# Side-chain swaps in a minibinder against MepM

The target is murein DD-endopeptidase MepM from Nitrososphaerota, possibly a single domain of it: MSSKNSYSLPILKRLITRIDRTSSPAHVGKLKNAVDFLAPIGTPVLAAAEGVVTYVEDRYNIGGPDFSYQKFSNFIVLRHSNDEFSRYDHLNCQSSKVKVNQRVRCGEHIANVGMTGFTFVPHLHFQVFVFTGPNIWVDYVTLAISFVEDV

The starting binder has 83 residues: MSPEMKKEIQAVVHAFIKQHNALFKGFVAALKAIPKSDTAAEDRIVDQVMKDYQKLLREYYAEMDKVFAKYGSPPISKDRHID

Predicted starting complex, target first:
């Protein structure tokens, strides 16, 4: 199922060293439509569409190569048109530039790439999703992302 | 993953982060040394740091592949990162 909205790249193209889509072993089940943008720690993360901030976590400075680190991922969630949401994971500690309920423009700098949570390498984990029920942690499905530009 | 393997992985990660931070400190200094209007110089500085960063990444993957090989695991140099 594809997104109804079109999304801009959440990282400036010249700062992306690699884009990993469907071949990642981590992109299965609910995560199968996620896109990883490899980029240096500190690279600006941009809102992929205009929207409203619904969740911010940026307090952790912990990351590592083991699943037990997953709980320490920093992330932001934006709500967009058509009740689609975008999520931006592995954000750098205390790098959020936005607060819950803040409106953002497409391309607005909202945080920085980090290495928090379960990861071997600096990157942004990016997904677009819709909720399927009231539990925001489990009641969602990811969408195949329609990007404004071919990536 | 054994505690020993985890410790060796973290050592490689720490060395990488130290080198990463040194590289980007030099990049910030280089950007500060030019006029903001000099977009050609800015582009050259960004291009150079991204080349240097890709070299650093290749070295990082090589060091991590040595750790994985020591513990009988497949190399990560061409694989996806773990999310």
């Amino acid at each position: 199922m594809s997104s109804k909205n079109s999304y801009s790249l959440p990282i400036l193209k010249r700062l992306i060293t690699r884009i990993d889509r469907t071949s990642s072993p981590a992109h299965v089940g609910k995560l199968k439509n996620a896109v990883d943008f490899l980029a240096p720690i500190g690279t600006p993360v941009l809102a992929a569409a205009e929207g409203v901030v619904t969740y911010v976590e940026d307090r952790y400075n912990i990351g590592g190569p083991d699943f037990s680190y997953q709980k320490f991922s920093n992330f932001i969630v934006l709500r967009h048109s058509n009740d689609e949401f975008s999520r931006y994971d592995h954000l750098n500690c205390q790098s959020s530039k936005v607060k819950v309920n803040q409106r953002v423009r497409c391309g607005e700098h909202i945080a920085n790439v980090g290495m928090t949570g379960f990861t071997f390498v600096p990157h942004l984990h990016f997904q677009v999703f819709v909720f399927t029920g009231p539990n925001i942690w489990v009641d969602y499905v990811t969408l195949a992302i329609s990007f404004v530009e071919d990536v | 993953m054994s505690p020993e393997m985890k410790k060796e992985i973290q050592a490689v990660v720490h060395a990488f982060i130290k080198q990463h931070n040194a590289l980007f400190k030099g990049f910030v200094a280089a950007l500060k040394a030019i006029p903001k209007s000099d977009t050609a110089a800015e582009d050259r500085i960004v291009d150079q740091v991204m080349k240097d960063y890709q070299k650093l990444l290749r070295e990082y993957y090589a060091e991590m592949d040595k750790v994985f090989a020591k513990y009988g695991s497949p190399p990560i140099s061409k694989d996806r990162h773990i999310d």

The site on the target is built largely from loops. Target Pro40 and Ile41 lie near Arg14, Leu15 and Thr17, offering a mixture of nonpolar surface and polar groups. Target Met115, Phe120, Val121 and Pro122 form a hydrophobic patch, with Pro65, Asp66 and Tyr69 beyond it. The binder covers these surfaces with two helices, and its C-terminal loop reaches a histidine-rich region around target Asp36.

All structures and outcomes here are computed predictions, untested by experiment. Each variant is compared with the reference, the best design up to that point. Swaps are always in the binder, and target residues are labelled as such.

## 1. Leu57Thr

The Leu57Thr variant is expected to bind more weakly than the starting design, which remains the reference. Leu57, in helix 2, rests against target Thr17, whereas threonine finds no lasting partner. Target Val121 also exchanges its contact with binder His81 for one with Tyr61. The shorter, more polar side chain probably cannot fill the space that leucine occupies.

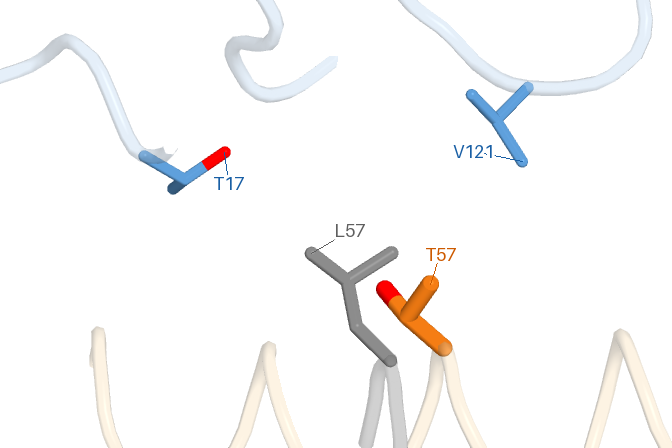
Leu57Thr, with the old side chain in gray, the new one in orange, and target Thr17 and Val121 in blue. Only one of the repeated predictions is pictured each time, with dashes for its possible hydrogen bonds; the discussion ignores those that don't recur across predictions.

## 2. Ile82Ser

Here Ile82Ser keeps predicted binding steady, and the reference stands. In the terminal loop, Ile82 lies against target Phe118 and Phe120. Serine only grazes these rings and their surroundings, and binder Arg80 leaves target Pro25. Losing hydrophobic packing is often costly, so the tolerance suggests that this loop position contributes little.

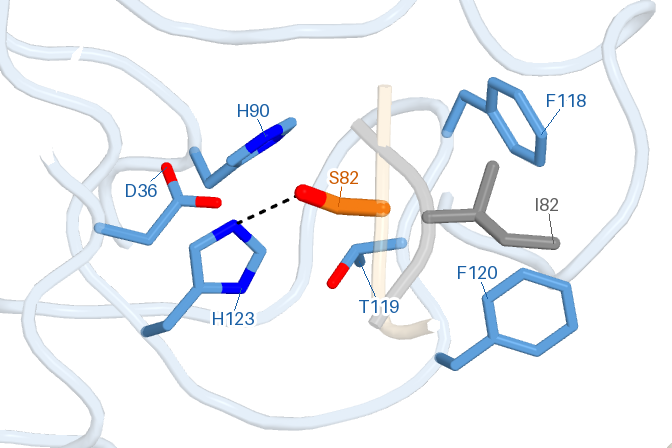
Ile82Ser among target residues including His90, Phe118, Phe120 and His123.

## 3. Val46Ala

Variant Val46Ala is modelled as a poorer binder and is set aside. Val46, in helix 2, packs against target Arg14, a contact that alanine does not sustain. The salt bridges from binder Asp43 to target Arg14 and from binder Lys6 to target Asp66 disappear, and binder Met50 leaves target Leu15. New contacts at binder Met1 and Gln10 do not make up the difference. Valine may help hold the flexible arginine in place for charge pairing.

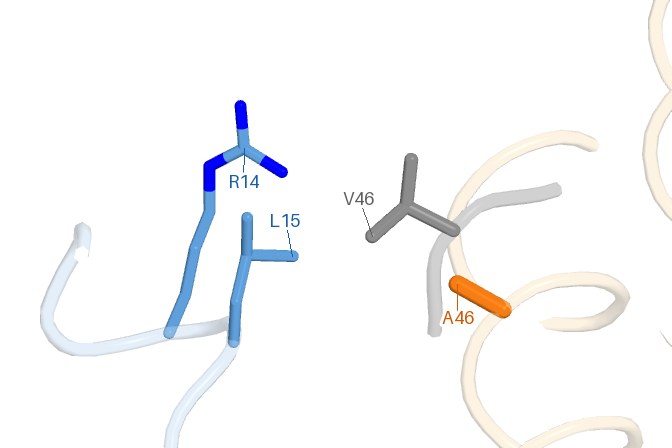
Val46Ala beside target Arg14 and Leu15.

## 4. Ala15Ser

The Ala15Ser variant is predicted to bind on par with the reference and is not retained. Neither side chain at this helix 1 position holds a contact with the target, which probably explains why an added hydroxyl matters so little. Binder Arg80 again parts from target Pro25 at no evident cost.

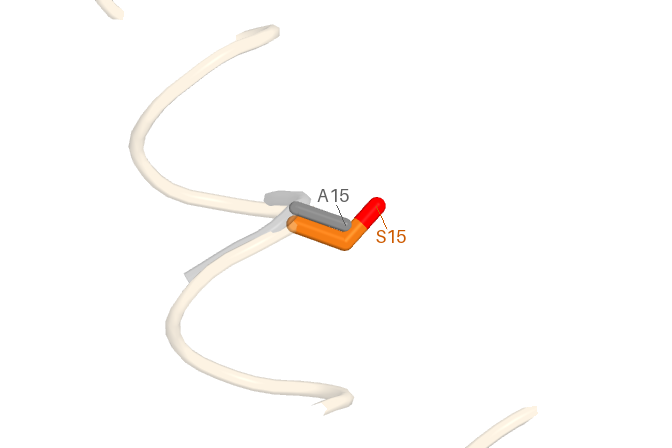
Ala15Ser, with no target residue near enough to draw.

## 5. Leu57His

Here Leu57His sharply lowers predicted binding, so leucine stays. The binder can no longer be placed reliably, leaving no new contacts to compare with leucine's packing against target Thr17. Threonine and histidine differ in size and shape but are both more polar than leucine, which suggests that position 57 needs an aliphatic side chain.

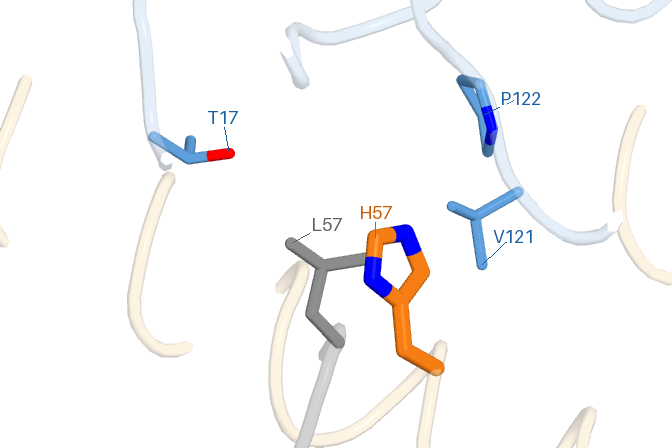
Leu57His with target Thr17, Val121 and Pro122.

## 6. Ile17Phe, Phe68Tyr and Asp83Tyr

The variant combining Ile17Phe, Phe68Tyr and Asp83Tyr is modelled as a severely compromised binder and is dropped. In the reference, Ile17 in helix 1 brushes target Ile41 and Met115, and Phe68 in helix 2 meets target Phe120. Terminal Asp83 hydrogen-bonds to target His27, His90, His123 and His125. Every swap adds bulk, so crowding is plausible, but the variant's position on the target is uncertain and no single swap can be blamed.

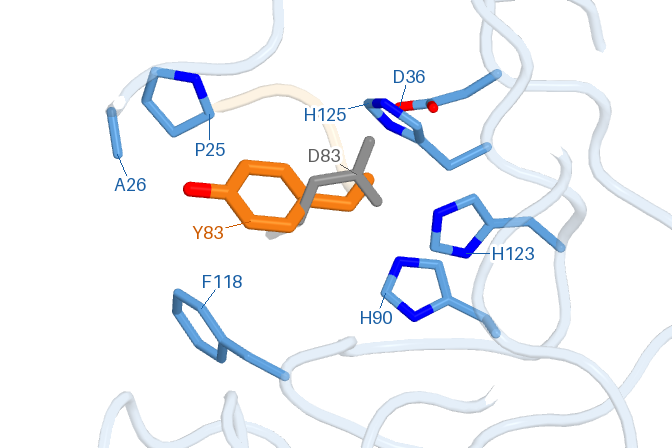
Asp83Tyr among target residues including Asp36, His90, His123 and His125.

## 7. Phe24Ser

The Phe24Ser variant is expected to bind far more weakly than the reference, which is kept. Phe24, in helix 1, covers target Pro40, and serine makes no stable contact in its place. Binder Tyr61 gains target Val121, while Arg80 loses target Pro25. Aromatic rings pack well against proline, and the large penalty suggests that this pair anchors the helix.

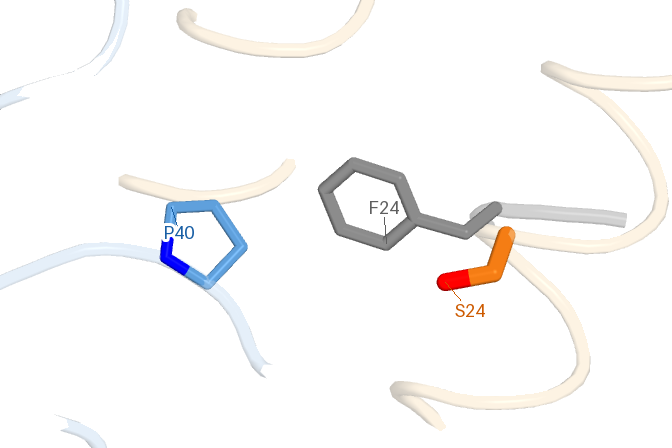
Phe24Ser next to target Pro40.

## 8. Asp83Asn

Here Asp83Asn leaves computed binding about level and is not adopted. Asparagine keeps the hydrogen bond to target His90 but gives up those to the other histidines. It also removes a negative charge close to target Asp36. Lost bonds and relieved repulsion may cancel, or the end of the chain may simply matter little.

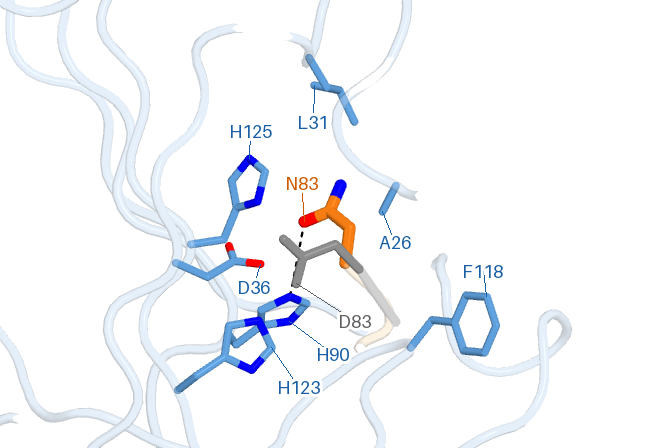
Asp83Asn with nearby target residues including Asp36, His90, His123 and His125.

## 9. His20Asn

Variant His20Asn is predicted to be an improved binder and becomes the reference. At this helix 1 position, both residues pack against target Ile41 and hydrogen-bond to its backbone, so the local contacts do not explain the gain. Elsewhere, binder Met1 meets target Asp66, and Gln10 adds packing against target Tyr69 and a bond to the backbone of target Gly63. The terminal loop lets go of target Asp20 and Pro25. The smaller amide may let the helix settle more comfortably.

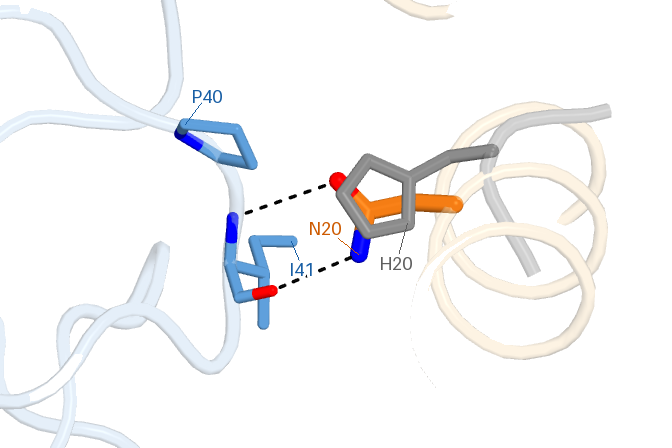
His20Asn beside target Pro40 and Ile41.

## 10. Asn20Val, Arg80Gln and Asp83Phe

The variant with Asn20Val, Arg80Gln and Asp83Phe is expected to bind much more weakly, and it is discarded. No dependable arrangement of the complex emerges. Chemically, valine cannot reproduce the side-chain hydrogen bond to target Ile41, nor phenylalanine those to target His90 and His125, while glutamine removes a positive charge near target Arg18. Their separate effects are unknown.

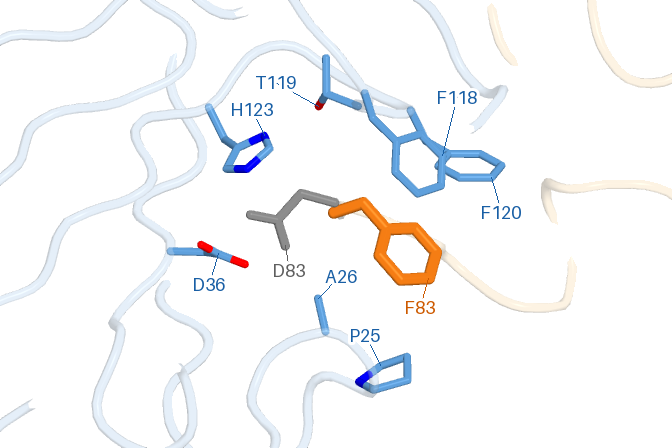
Asp83Phe among target residues including Asp36, Phe118, Phe120 and His123.

## 11. Tyr61Ile

Here Tyr61Ile raises predicted binding and joins Asn20 in the reference. Tyr61, in helix 2, only skims target Val121, whereas isoleucine packs against it, as Leu57 now does too. Binder Asp79 gains target Phe120, and Asp83 packs against target His125. A snug aliphatic cluster around the valine plausibly outweighs the losses, which are the Lys6 salt bridge and the packing of binder Val13 and Phe68 against target Met115 and Phe120, respectively.

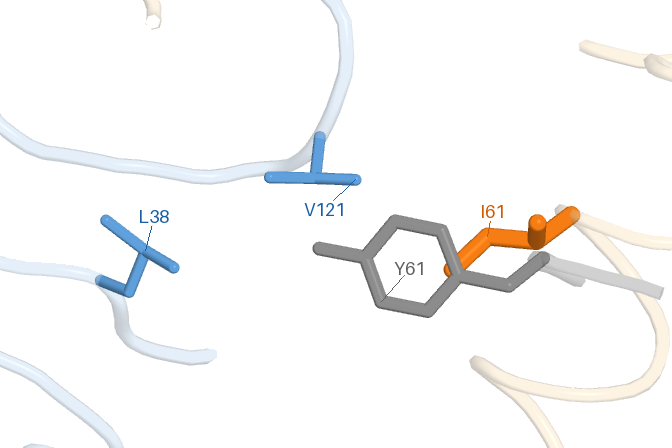
Tyr61Ile with target Leu38 and Val121.

## 12. Asn20Phe

Variant Asn20Phe is modelled as a far poorer binder, so asparagine remains. Phenylalanine still touches target Ile41 but cannot hydrogen-bond to its backbone. Binder Phe24 also comes off target Pro40, and Ile82 off target His123. Histidine and asparagine both supply the bond, so position 20 appears to need a polar group, and a large ring may also disturb Phe24 one helical turn away.

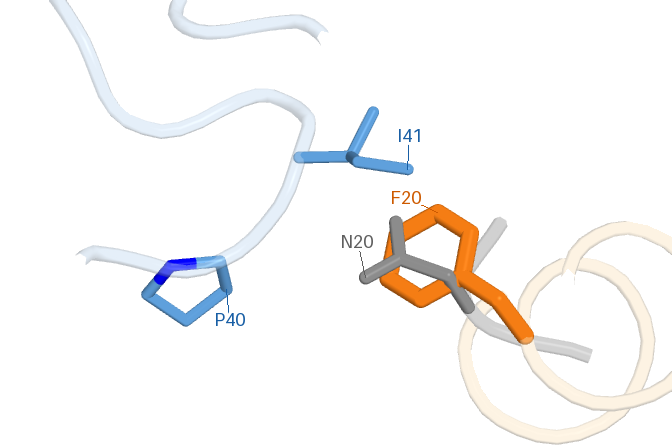
Asn20Phe beside target Pro40 and Ile41.

## 13. Ile9Val, Phe24Lys and Asp79Ser

The variant carrying Ile9Val, Phe24Lys and Asp79Ser is predicted to bind more weakly and is not kept. In helix 1, Val9 packs against target Pro65, which isoleucine only brushed. In the loop, Ser79 preserves the contact with target Phe120, and Ile82 adds a backbone hydrogen bond to that residue. Lys24, however, loses target Pro40 and scarcely reaches target Gly42. That loss echoes Phe24Ser and is a likely cause, although this variant does not isolate it.

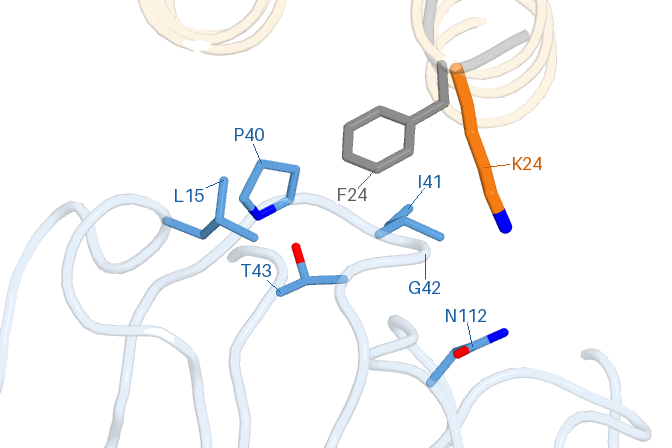
Phe24Lys among target residues including Leu15, Pro40, Gly42 and Thr43.

## 14. Asp79Asn

Here Asp79Asn holds modelled binding steady, leaving the reference unchanged. The two similarly shaped residues both lie against target Phe120, so this loop contact does not seem to depend on a negative charge.

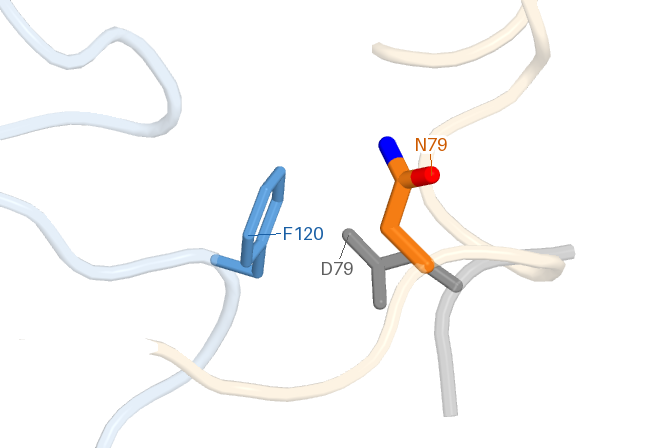
Asp79Asn next to target Phe120.

## 15. Met50Tyr

Variant Met50Tyr is computed to be a weaker binder, and methionine is retained. Met50, in helix 2, sits against target Leu15 and Pro40. Tyrosine keeps both, reaches target Thr17 and hydrogen-bonds to the backbone of target Leu15, but binder Val46 loses target Arg14. The rigid ring may push this part of the helix away where flexible methionine fits. Added contacts need not make a better interface.

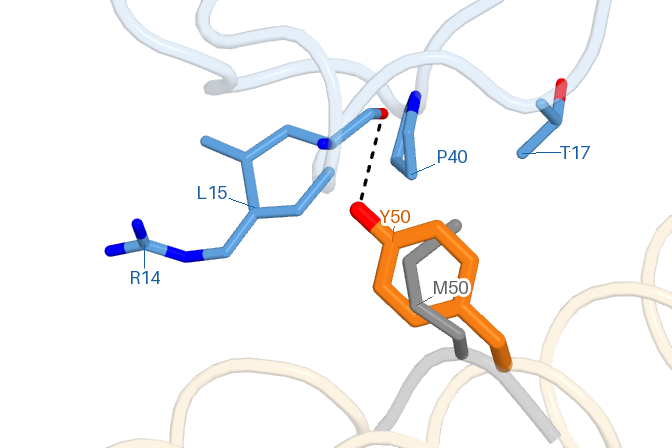
Met50Tyr with target Arg14, Leu15, Thr17 and Pro40.

## 16. Arg80Asp

The Arg80Asp variant is expected to bind about as well as the reference, which stands. Arg80, in the loop, lies near the similarly charged target Arg18, so reversing its charge could in principle help. Aspartate makes only glancing contact, however, and forms no salt bridge. Binder Ile82 and Asp83 also lose target His123, perhaps offsetting any relief from repulsion.

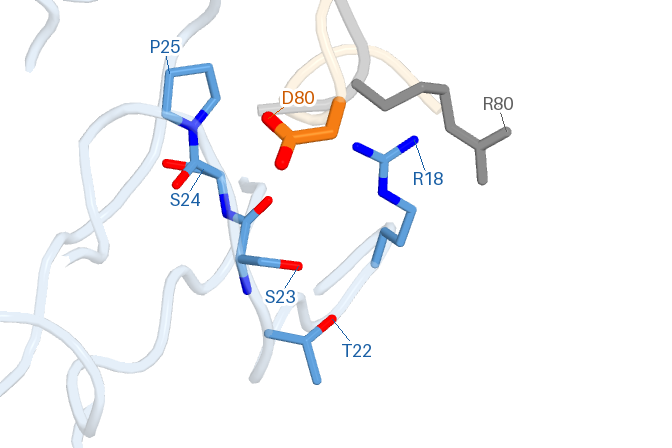
Arg80Asp near target Arg18, Thr22, Ser23, Ser24 and Pro25.

## 17. Ile9Ala, Gln10Met and Arg80Tyr

Here Ile9Ala, Gln10Met and Arg80Tyr together raise predicted binding, and all are carried forward. Ala9 stays in light contact with target Pro65. Met10 gives up glutamine's hydrogen bonds but still packs against target Tyr69. Tyr80 removes the positive charge near target Arg18 and lies against target Phe120 and Val121, while Asp79 stops packing there. Binder Met1 gains contacts with target Pro65 and Asp66, and Lys6 packs against the latter. Better coverage of the hydrophobic patch is a reasonable explanation, but the credit belongs to the set.

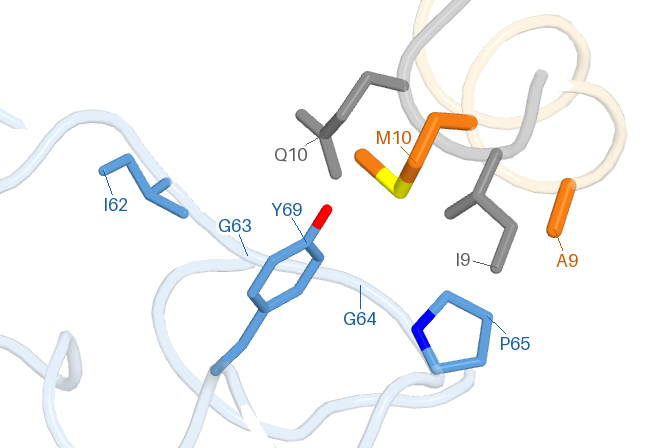
Gln10Met and Ile9Ala with target residues including Gly63, Pro65 and Tyr69.

## What the target asks of a binder

The best design overall is variant 17, which carries Ile9Ala, Gln10Met, His20Asn, Tyr61Ile and Arg80Tyr and is predicted, with a confidently modelled interface, to bind far better than the start.

Its sequence is: MSPEMKKEAMAVVHAFIKQNNALFKGFVAALKAIPKSDTAAEDRIVDQVMKDYQKLLREYIAEMDKVFAKYGSPPISKDYHID

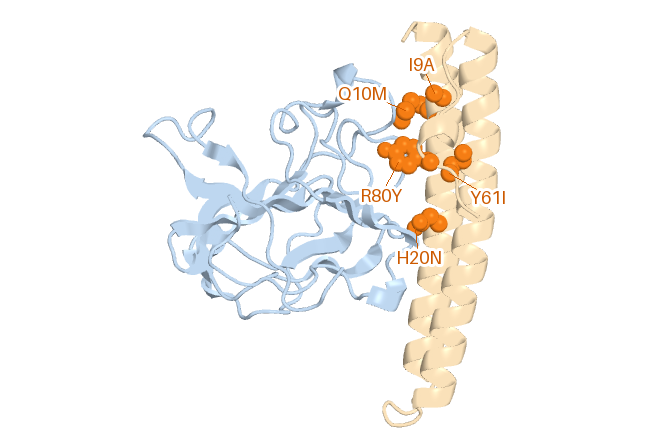
The final complex, with the target in pale blue, the binder in pale orange, and side chains that differ from the start as orange spheres.

Around target Pro40 and Ile41, the predictions favor an aromatic ring at binder position 24, a compact hydrogen-bonding residue at 20 and flexible methionine at 50. They favor aliphatic side chains at 57 and 61 against target Val121, and valine at 46 against target Arg14, which forms salt bridges with binder Asp43 and Asp47 in the final model. Ala9, Met10 and Tyr80 are favored as a group. Positions 15, 79, 82 and 83 each accept a small polar replacement with little predicted change.

The predictions disfavor shrinking the side chain at 46, placing polar residues at 24 or 57, and introducing phenylalanine at 20 or tyrosine at 50. Aromatic residues at 83 also warrant caution, though they appear only alongside other swaps. Overall, the modelled interface rewards well-fitted nonpolar packing and a preserved hydrogen bond to the backbone of target Ile41.